# Antibody Fv designs against Gp182

Target, Gp182: MSSEETTGMKEIALTVLGHTNFNYSYHGSLDSYVISDPDSGKIILAVARERVLDIEKDIRARRYHFEL

Starting Fv, with heavy (H:) and light (L:) chains each numbered sequentially and target residues left unprefixed: VH: EVKLQQSGAELVKPGASVKLSCTASGFTVTDHFIHWVKQRPGQGLEWIGRIIRYLNLLKYDPKFQGKATITVDMYSNIAYLRLTSLTSEDTAVYYCGRVLSDSGGNLWGAGTTVTVSS VL: DIELTQSPSSVPVTLGESVSISCRSSTSVPLYYGKSTLYWFLQRPGQSPQLLIYYASDRLSGVSDRFSGSGSGTDFTLRISRVEAGDFGVYYCLQRYGQLATFGSGTKLEIK

In silico complex, binder last:
């Protein structure tokens, strides 16, 4: 994952999961970004690359409009 | 009109299960965090958990693990709370909510009363 | 386990007076872009809870500026100026931690 891709996924993690201390990876066979637990390796969030723009748009809205 | 409509009161026996519904109107339920909150008679609020379906994220307070199951049906636009192995401790009002900063962003159901009695 | 302890548990108040209520967290409240993930709700008698304050000090749209939230770390305060009849009920703080949320013990604001 590029530095820009990692930064974007960390923003999603902070907004949705409450912190950024996760493993970040891209699974080419699934065309998806994956957030996983650094200790267990358990997948917490998987985002299809085609869905990332929609999620980033929603995250930007949350930064300007709070959602609990 | 944007609203959350909760199902009617439930009178149930100990050991049974109950499934409470929370119907969303005027918005797509899968696009938002939907919270469930418990309030026993004369007591404070307890957060049960939240779900956001489009991210496949679901989290429970540890105290409700194994007691509560939160789901969403995207076809019907309904969020559900299922409670199992009911005891008198489960007698409470249960609220569903979506909470935003915008005007009208305080969206709550009126609550569903569950009474567990022998 | 995170505990949010509110004080006082109940406070009688005369209309027009000001009151402060406290919320203390057992652990430091996490930050989201520098803002504490600490919230204040009001539950009026017989009603569902309603958010008033988010990020410790930001008022929800439509909430009167008579409500003022402050604090950081473990200690937070909600101040209500010139209390009106619609302000009576139970106030709850709520903290986010990771994907979890925890309500405080509650403070009942009642007419004196």
């Amino acid at each position: 994952m590029s530095s820009e891709e990692t930064t974007g996924m960390k923003e999603i993690a902070l907004t949705v999961l409450g912190h950024t201390n996760f493993n970040y990876s891209y699974h080419g066979s699934l065309d998806s970004y994956v957030i996983s637990d650094p200790d267990s390796g358990k997948i917490i969030l998987a985002v299809a690359r085609e869905r990332v723009l929609d999620i980033e748009k929603d995250i930007r809205a949350r930064r300007y409009h709070f959602e609990l | 009109e944007v609203k959350l409509q909760q199902s009617g009161a439930e009178l149930v026996k100990p050991g049974a299960s109950v499934k409470l519904s929370c119907t969303a109107s005027g918005f797509t339920v899968t696009d938002h965090f939907i919270h469930w909150v418990k309030q026993r008679p004369g007591q404070g609020l307890e957060w049960i958990g939240r779900i956001i379906r489009y991210l496949n994220l679901l989290k429970y307070d540890p105290k409700f693990q194994g007691k509560a199951t939160i789901t969403v049906d995207m076809y019907s636009n309904i969020a559900y709370l299922r409670l199992t192995s009911l005891t008198s401790e489960d007698t409470a009002v249960y609220y569903c909510g979506r909470v935003l900063s915008d005007s009208g962003g305080n969206l709550w159901g009126a609550g569903t009363t569950v009474t567990v009695s022998s | 386990d995170i505990e949010l302890t509110q004080s006082p548990s109940s406070v009688p108040v005369t209309l027009g007076e000001s009151v402060s209520i406290s919320c203390r967290s057992s652990t430091s409240v996490p930050l989201y872009y520098g803002k504490s993930t600490l919230y204040w709700f009001l539950q009026r008698p017989g009603q569902s809870p309603q958010l008033l304050i988010y990020y410790a000090s930001d008022r929800l749209s439509g909430v009167s500026d008579r409500f003022s939230g402050s604090g950081s770390g473990t200690d937070f305060t909600l101040r209500i100026s010139r209390v009106e009849a619609g302000d009576f009920g139970v106030y709850y703080c709520l903290q986010r931690y990771g994907q979890l949320a925890t309500f405080g013990s509650g403070t009942k604001l009642e007419i004196k």

All structures and binding effects here are computational predictions, not experimental measurements.

## H:Y54S and L:Y39D

On this prediction, Y to S at position H:54 with Y to D at position L:39 would make binding much weaker. H:Y54 in CDR-H2 rests against helical I55, and L:Y39 in CDR-L1 against F66 and L68. The variant cannot be placed reliably, perhaps because small polar groups replace rings covering hydrophobic residues.

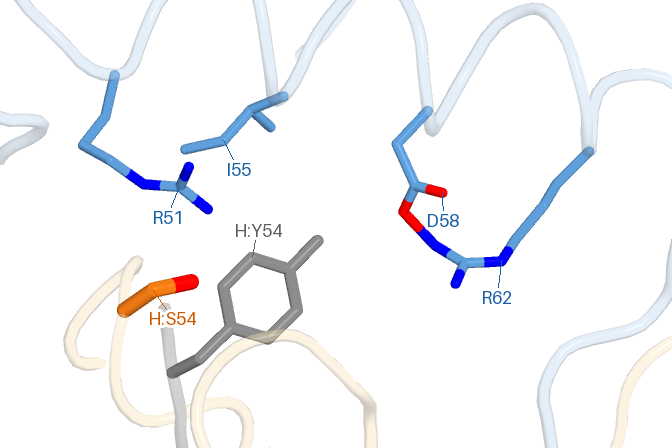
H:Y54S near target R51, I55, D58 and R62, with the old side chain gray, the new one orange and target residues blue. Throughout, dashed lines are the polar contacts of just the one model drawn; some don't hold up in repeat predictions, and the text doesn't count them.

## H:I52L and L:Y33H

Introducing I to L at position H:52 and Y to H at position L:33 greatly raises predicted affinity. In CDR-H2, H:L52 reaches F66, whereas isoleucine had no stable contact. In CDR-L1, L:H33 keeps tyrosine's contact with L14 and adds a hydrogen bond to E11. H:F33 also gains V16. Either change could be responsible, and both carry forward as the running best.

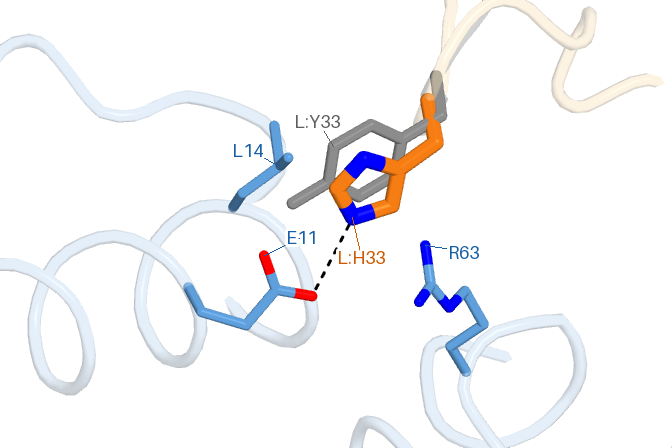
L:Y33H near target E11, L14 and R63.

## H:D102H and L:Q99V

The computed reading of D to H at position H:102 with Q to V at position L:99 is a probable loss in affinity. CDR-H3 loses the faint contact of H:D102 with H65, while valine in CDR-L3 meets L17 as glutamine did. H:H32 and H:L100 gain contacts, so the interface offers no clear explanation.

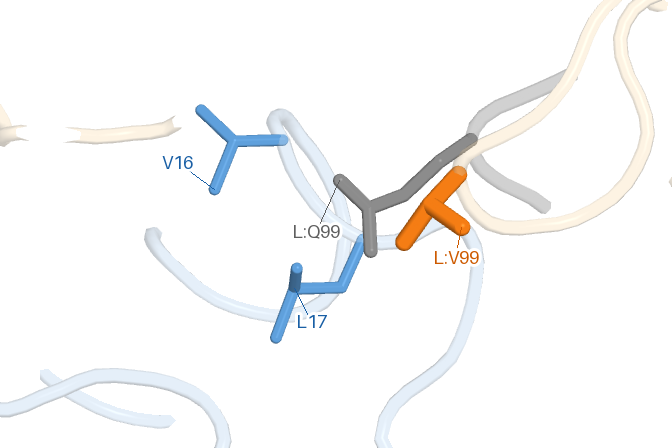
L:Q99V near target V16 and L17.

## L:Y32S and L:H33N

Y to S at position L:32 with H to N at position L:33 is predicted to weaken binding sharply. L:Y32 hydrogen-bonds to E11 and T15 and lies against L14, R63 and E67, while L:H33 engages E11 and L14. No dependable binding mode emerges. The smaller replacements can still hydrogen-bond but probably cover too little surface.

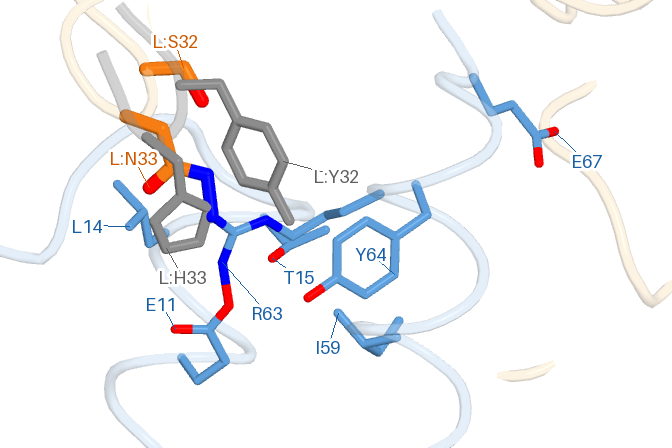
L:Y32S and L:H33N near target E11, L14, T15, I59, R63, Y64 and E67.

## H:Y54N

Introducing Y to N at position H:54 lowers predicted affinity. Tyrosine only grazes R51, I55 and D58, but asparagine holds no contact at all. Neighboring H:L55 loses V16, although L:F41 gains L68. The ring may help seat CDR-H2.

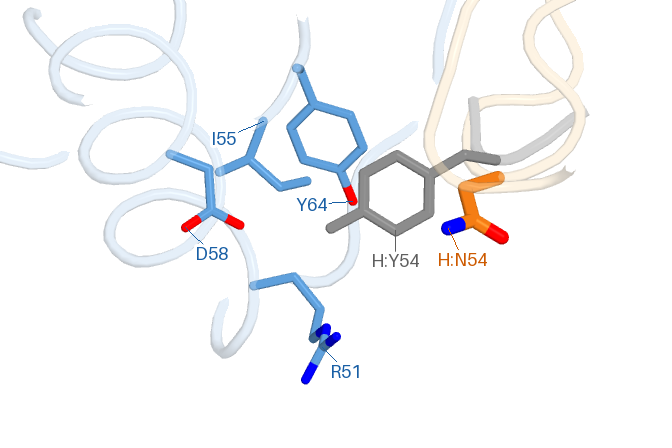
H:Y54N near target R51, I55, D58 and Y64.

## H:L100I and L:R96L

For L to I at position H:100 with R to L at position L:96, the model suggests a large loss in affinity. H:L100 in CDR-H3 touches H65, and L:R96 in CDR-L3 hydrogen-bonds to the backbone of T15, V16 and E67. The variant's placement is uncertain. Leucine cannot form arginine's side-chain bonds, a plausible cause, though isoleucine's branching may also matter.

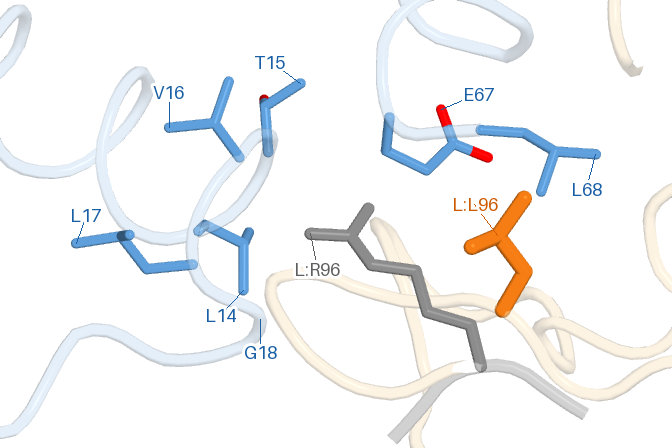
L:R96L, laid onto the earlier design's pose, near target L14 through G18, E67 and L68.

## L:K35Y and L:R96S

On this prediction, K to Y at position L:35 with R to S at position L:96 would make binding far weaker. Again no trustworthy complex results. L:K35 in CDR-L1 has no persistent contact to lose, while serine is too short to span arginine's backbone partners. Suspicion falls on losing L:R96, though neither design isolates that change.

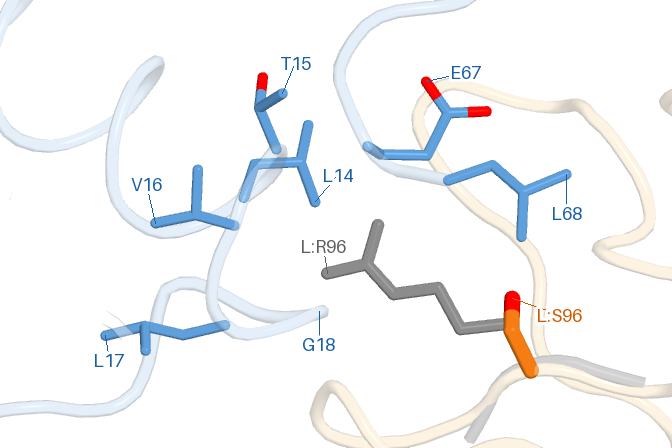
L:R96S, laid onto the earlier design's pose, near target L14 through G18, E67 and L68.

## L:Y55V

Introducing Y to V at position L:55 reduces modelled affinity. This CDR-L2 tyrosine brushes R63 and E67, and valine falls out of contact. H:L55 gains L45 without making up the loss. Even a lightly engaged ring appears useful here.

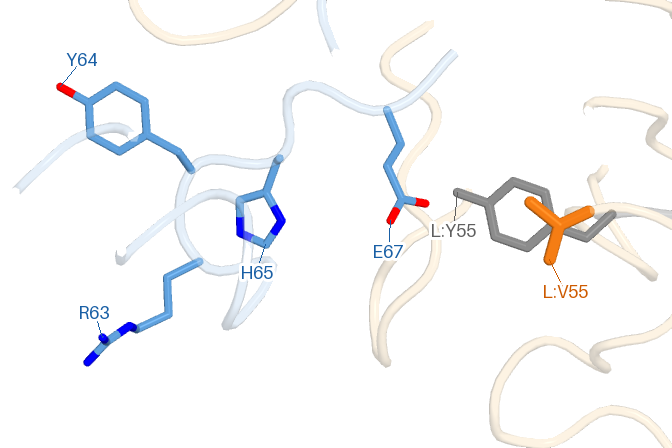
L:Y55V near target R63, Y64, H65 and E67.

## H:L57M and L:Y55R

The forecast for L to M at position H:57 with Y to R at position L:55 is probably lower affinity. Methionine in CDR-H2 keeps leucine's contacts with V16, L17 and the strand residue L45. L:R55 forms a salt bridge with E67 but sits near R62, where repulsion may offset it. H:L55 also loses V16.

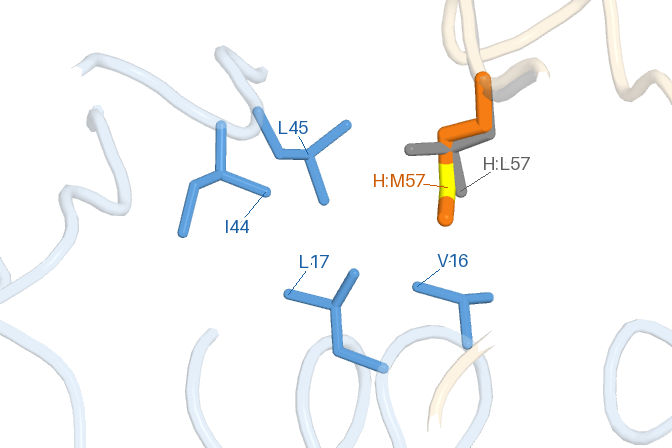
H:L57M near target V16, L17, I44 and L45.

## H:Y54L and L:Y55I

Y to L at position H:54 with Y to I at position L:55 would, as modelled, make binding much weaker. Both tyrosines' light contacts vanish. H:L55 trades V16 for L45, and H:R50 gains a bond to the L68 backbone. Hydrophobicity alone seems a poor substitute for these rings' reach.

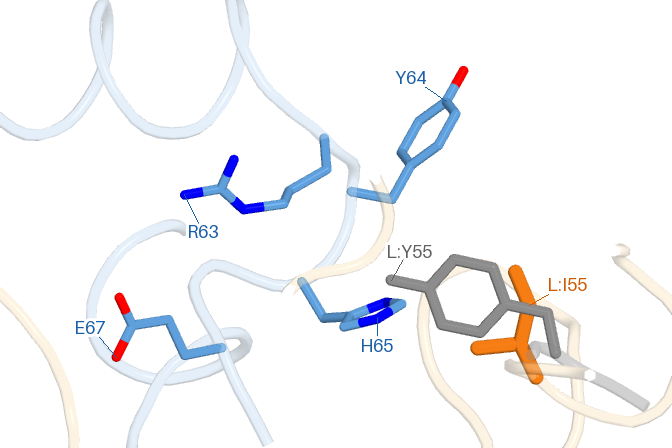
L:Y55I near target R63, Y64, H65 and E67.

## L:H33T

Introducing H to T at position L:33 greatly lowers predicted affinity. The hydrogen bond to E11 disappears, and contact with L14 becomes marginal. Histidine probably has the length and shape to serve both residues, which lie on the same helical face.

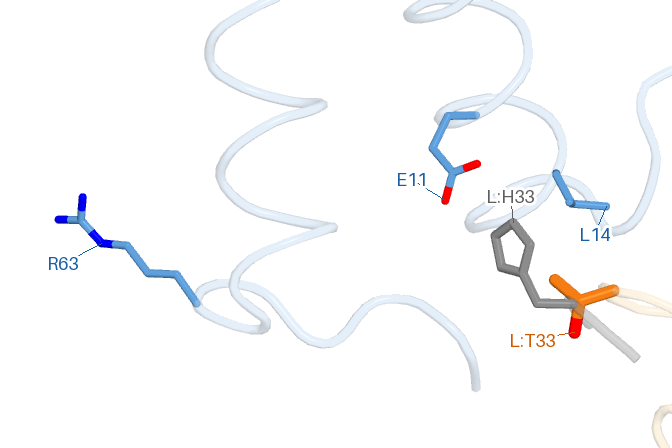
L:H33T near target E11, L14 and R63.

## H:S101D

The computed reading of S to D at position H:101 is probably no real difference in affinity. This CDR-H3 serine skims Y64 and H65, and aspartate skims only H65. The position seems peripheral enough to tolerate the charge. The running best keeps serine.

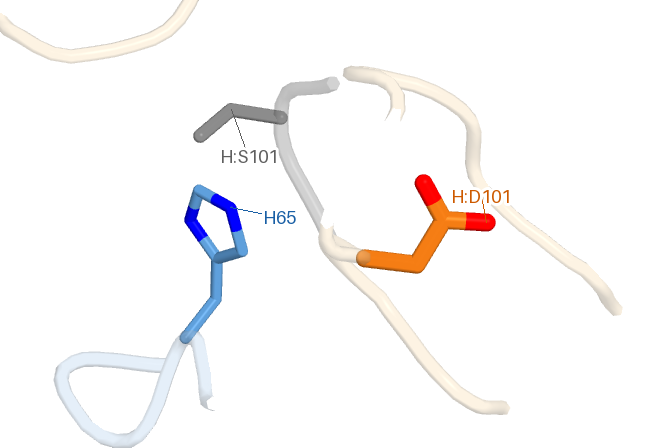
H:S101D near target H65, with the old binder laid onto the new pose.

## H:V99L

On this prediction, V to L at position H:99 would make binding stronger. Both residues contact the target's terminal L68, but with leucine, H:L100 also reaches L68 and H:D102 meets R62. The longer side chain may settle CDR-H3 more snugly against the target. This design becomes the running best.

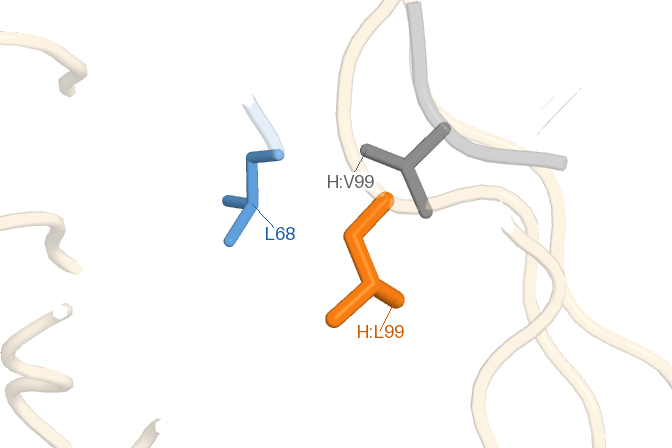
H:V99L beside target L68.

## H:L99V and H:L100R

Introducing L to V at position H:99 and L to R at position H:100 sharply lowers predicted affinity. H:V99 still touches L68 and adds a backbone hydrogen bond to it. H:R100 exchanges leucine's contacts with Y64 and L68 for a salt bridge to E67 and a bond to the R62 backbone.

The binder shifts and CDR-H1 gains hydrogen bonds, but H:F33 loses F66 and L68, and H:Y54 loses F66. The new polar contacts apparently cannot repay the lost hydrophobic ones.

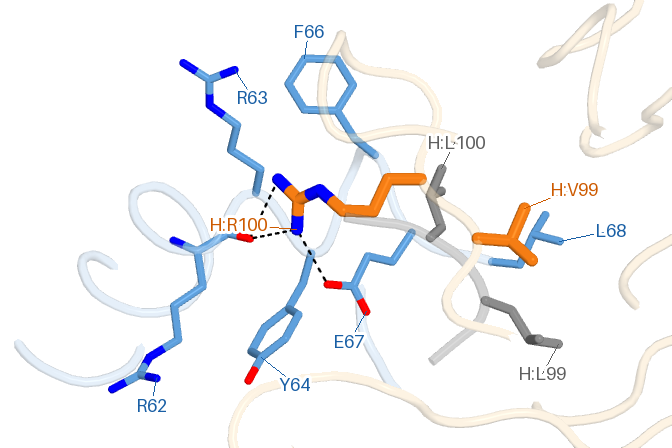
H:L100R and H:L99V near target R62, R63, Y64, F66, E67 and L68.

## H:S101G

For S to G at position H:101, the model points to a probable drop in affinity. Serine's slight contact with H65 goes, as do the hydrogen bonds from H:D102 to H65 and L:Y55 to E67. Since aspartate is tolerated here, glycine's flexibility may be what unsettles the loop.

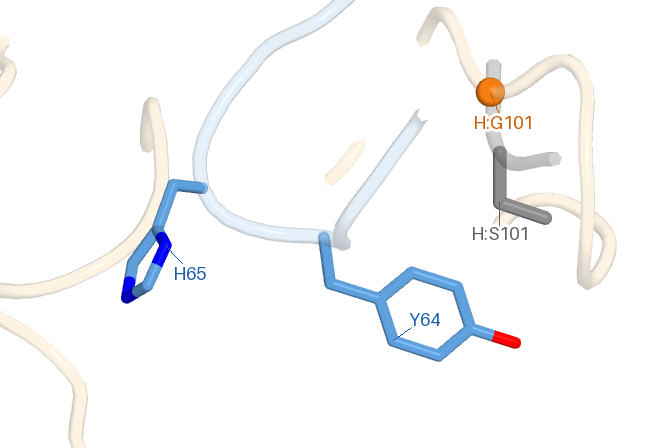
H:S101G near target Y64 and H65.

## L:Y32P and L:Y55L

Y to P at position L:32 with Y to L at position L:55 is expected to make binding far weaker. In the running best, L:Y32 spans L14, T15, R63 and E67, hydrogen-bonding to T15. L:Y55 lies against Y64 and hydrogen-bonds to E67. The variant has no reliable orientation, plausibly because both rings and their hydroxyls are gone.

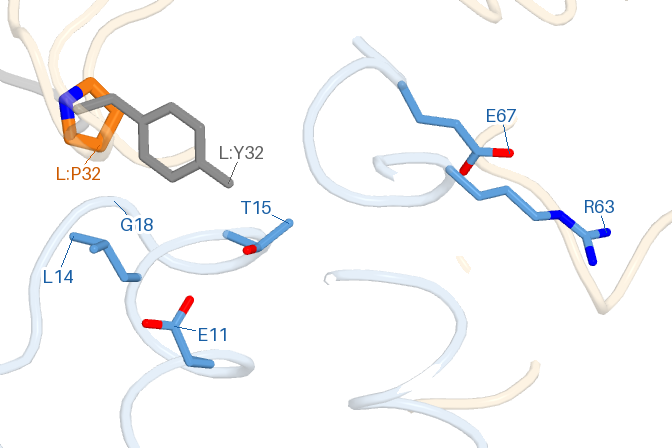
L:Y32P near target E11, L14, T15, G18, R63 and E67.

## H:L99V and L:A101S

Introducing L to V at position H:99 and A to S at position L:101 greatly reduces computed affinity. Valine retains L68, but H:L100 loses it and H:D102 loses contact with H65. Serine in CDR-L3 grazes L68, where alanine had no lasting contact. The reversion probably undoes leucine's benefit, and a hydroxyl beside hydrophobic L68 may add to the cost.

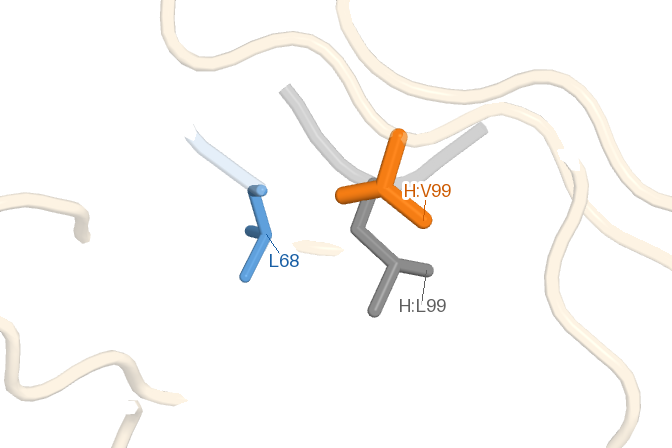
H:L99V beside target L68.

## What Gp182 wants from a binder

The best design overall carries H:I52L, H:V99L and L:Y33H. Its interface is confidently modelled, and it is predicted to bind far better than the starting Fv.

Final sequence: VH: EVKLQQSGAELVKPGASVKLSCTASGFTVTDHFIHWVKQRPGQGLEWIGRILRYLNLLKYDPKFQGKATITVDMYSNIAYLRLTSLTSEDTAVYYCGRLLSDSGGNLWGAGTTVTVSS VL: DIELTQSPSSVPVTLGESVSISCRSSTSVPLYHGKSTLYWFLQRPGQSPQLLIYYASDRLSGVSDRFSGSGSGTDFTLRISRVEAGDFGVYYCLQRYGQLATFGSGTKLEIK

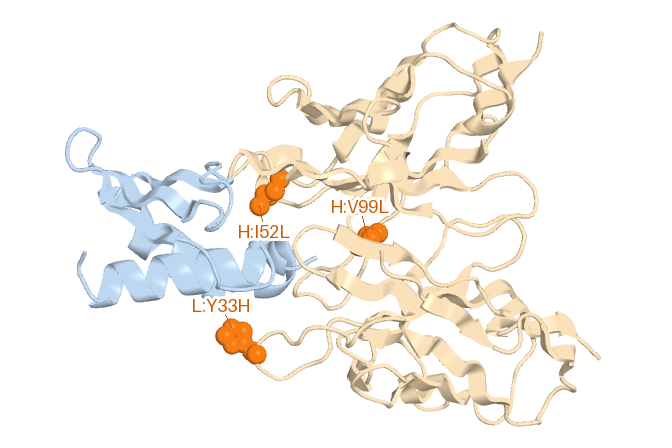
The final complex, with the target pale blue, the binder pale orange and side chains that differ from the start as orange spheres.

The predictions favor hydrophobic cover for the target's C-terminal residues: leucines at H:99 and H:100 around L68, with H:F33, H:L52 and H:Y54 against F66. Nonpolar H:L55 and H:L57 cover V16, I55 and L45.

They also favor polar groups with reach. L:H33 bonds to E11, L:Y32 to T15, H:Y54 to D58 and H:D102 to H65. L:Y39 and L:Y55 both bond to E67. L:R96 links the T15 and V16 backbone to E67, with which it also forms a salt bridge.

The predictions argue against replacing the interface tyrosines or L:R96, shortening L:H33 or H:L99, and putting glycine at H:101. An extra salt bridge to E67 is no assurance of improvement when it comes with nearby like charge or lost hydrophobic contact.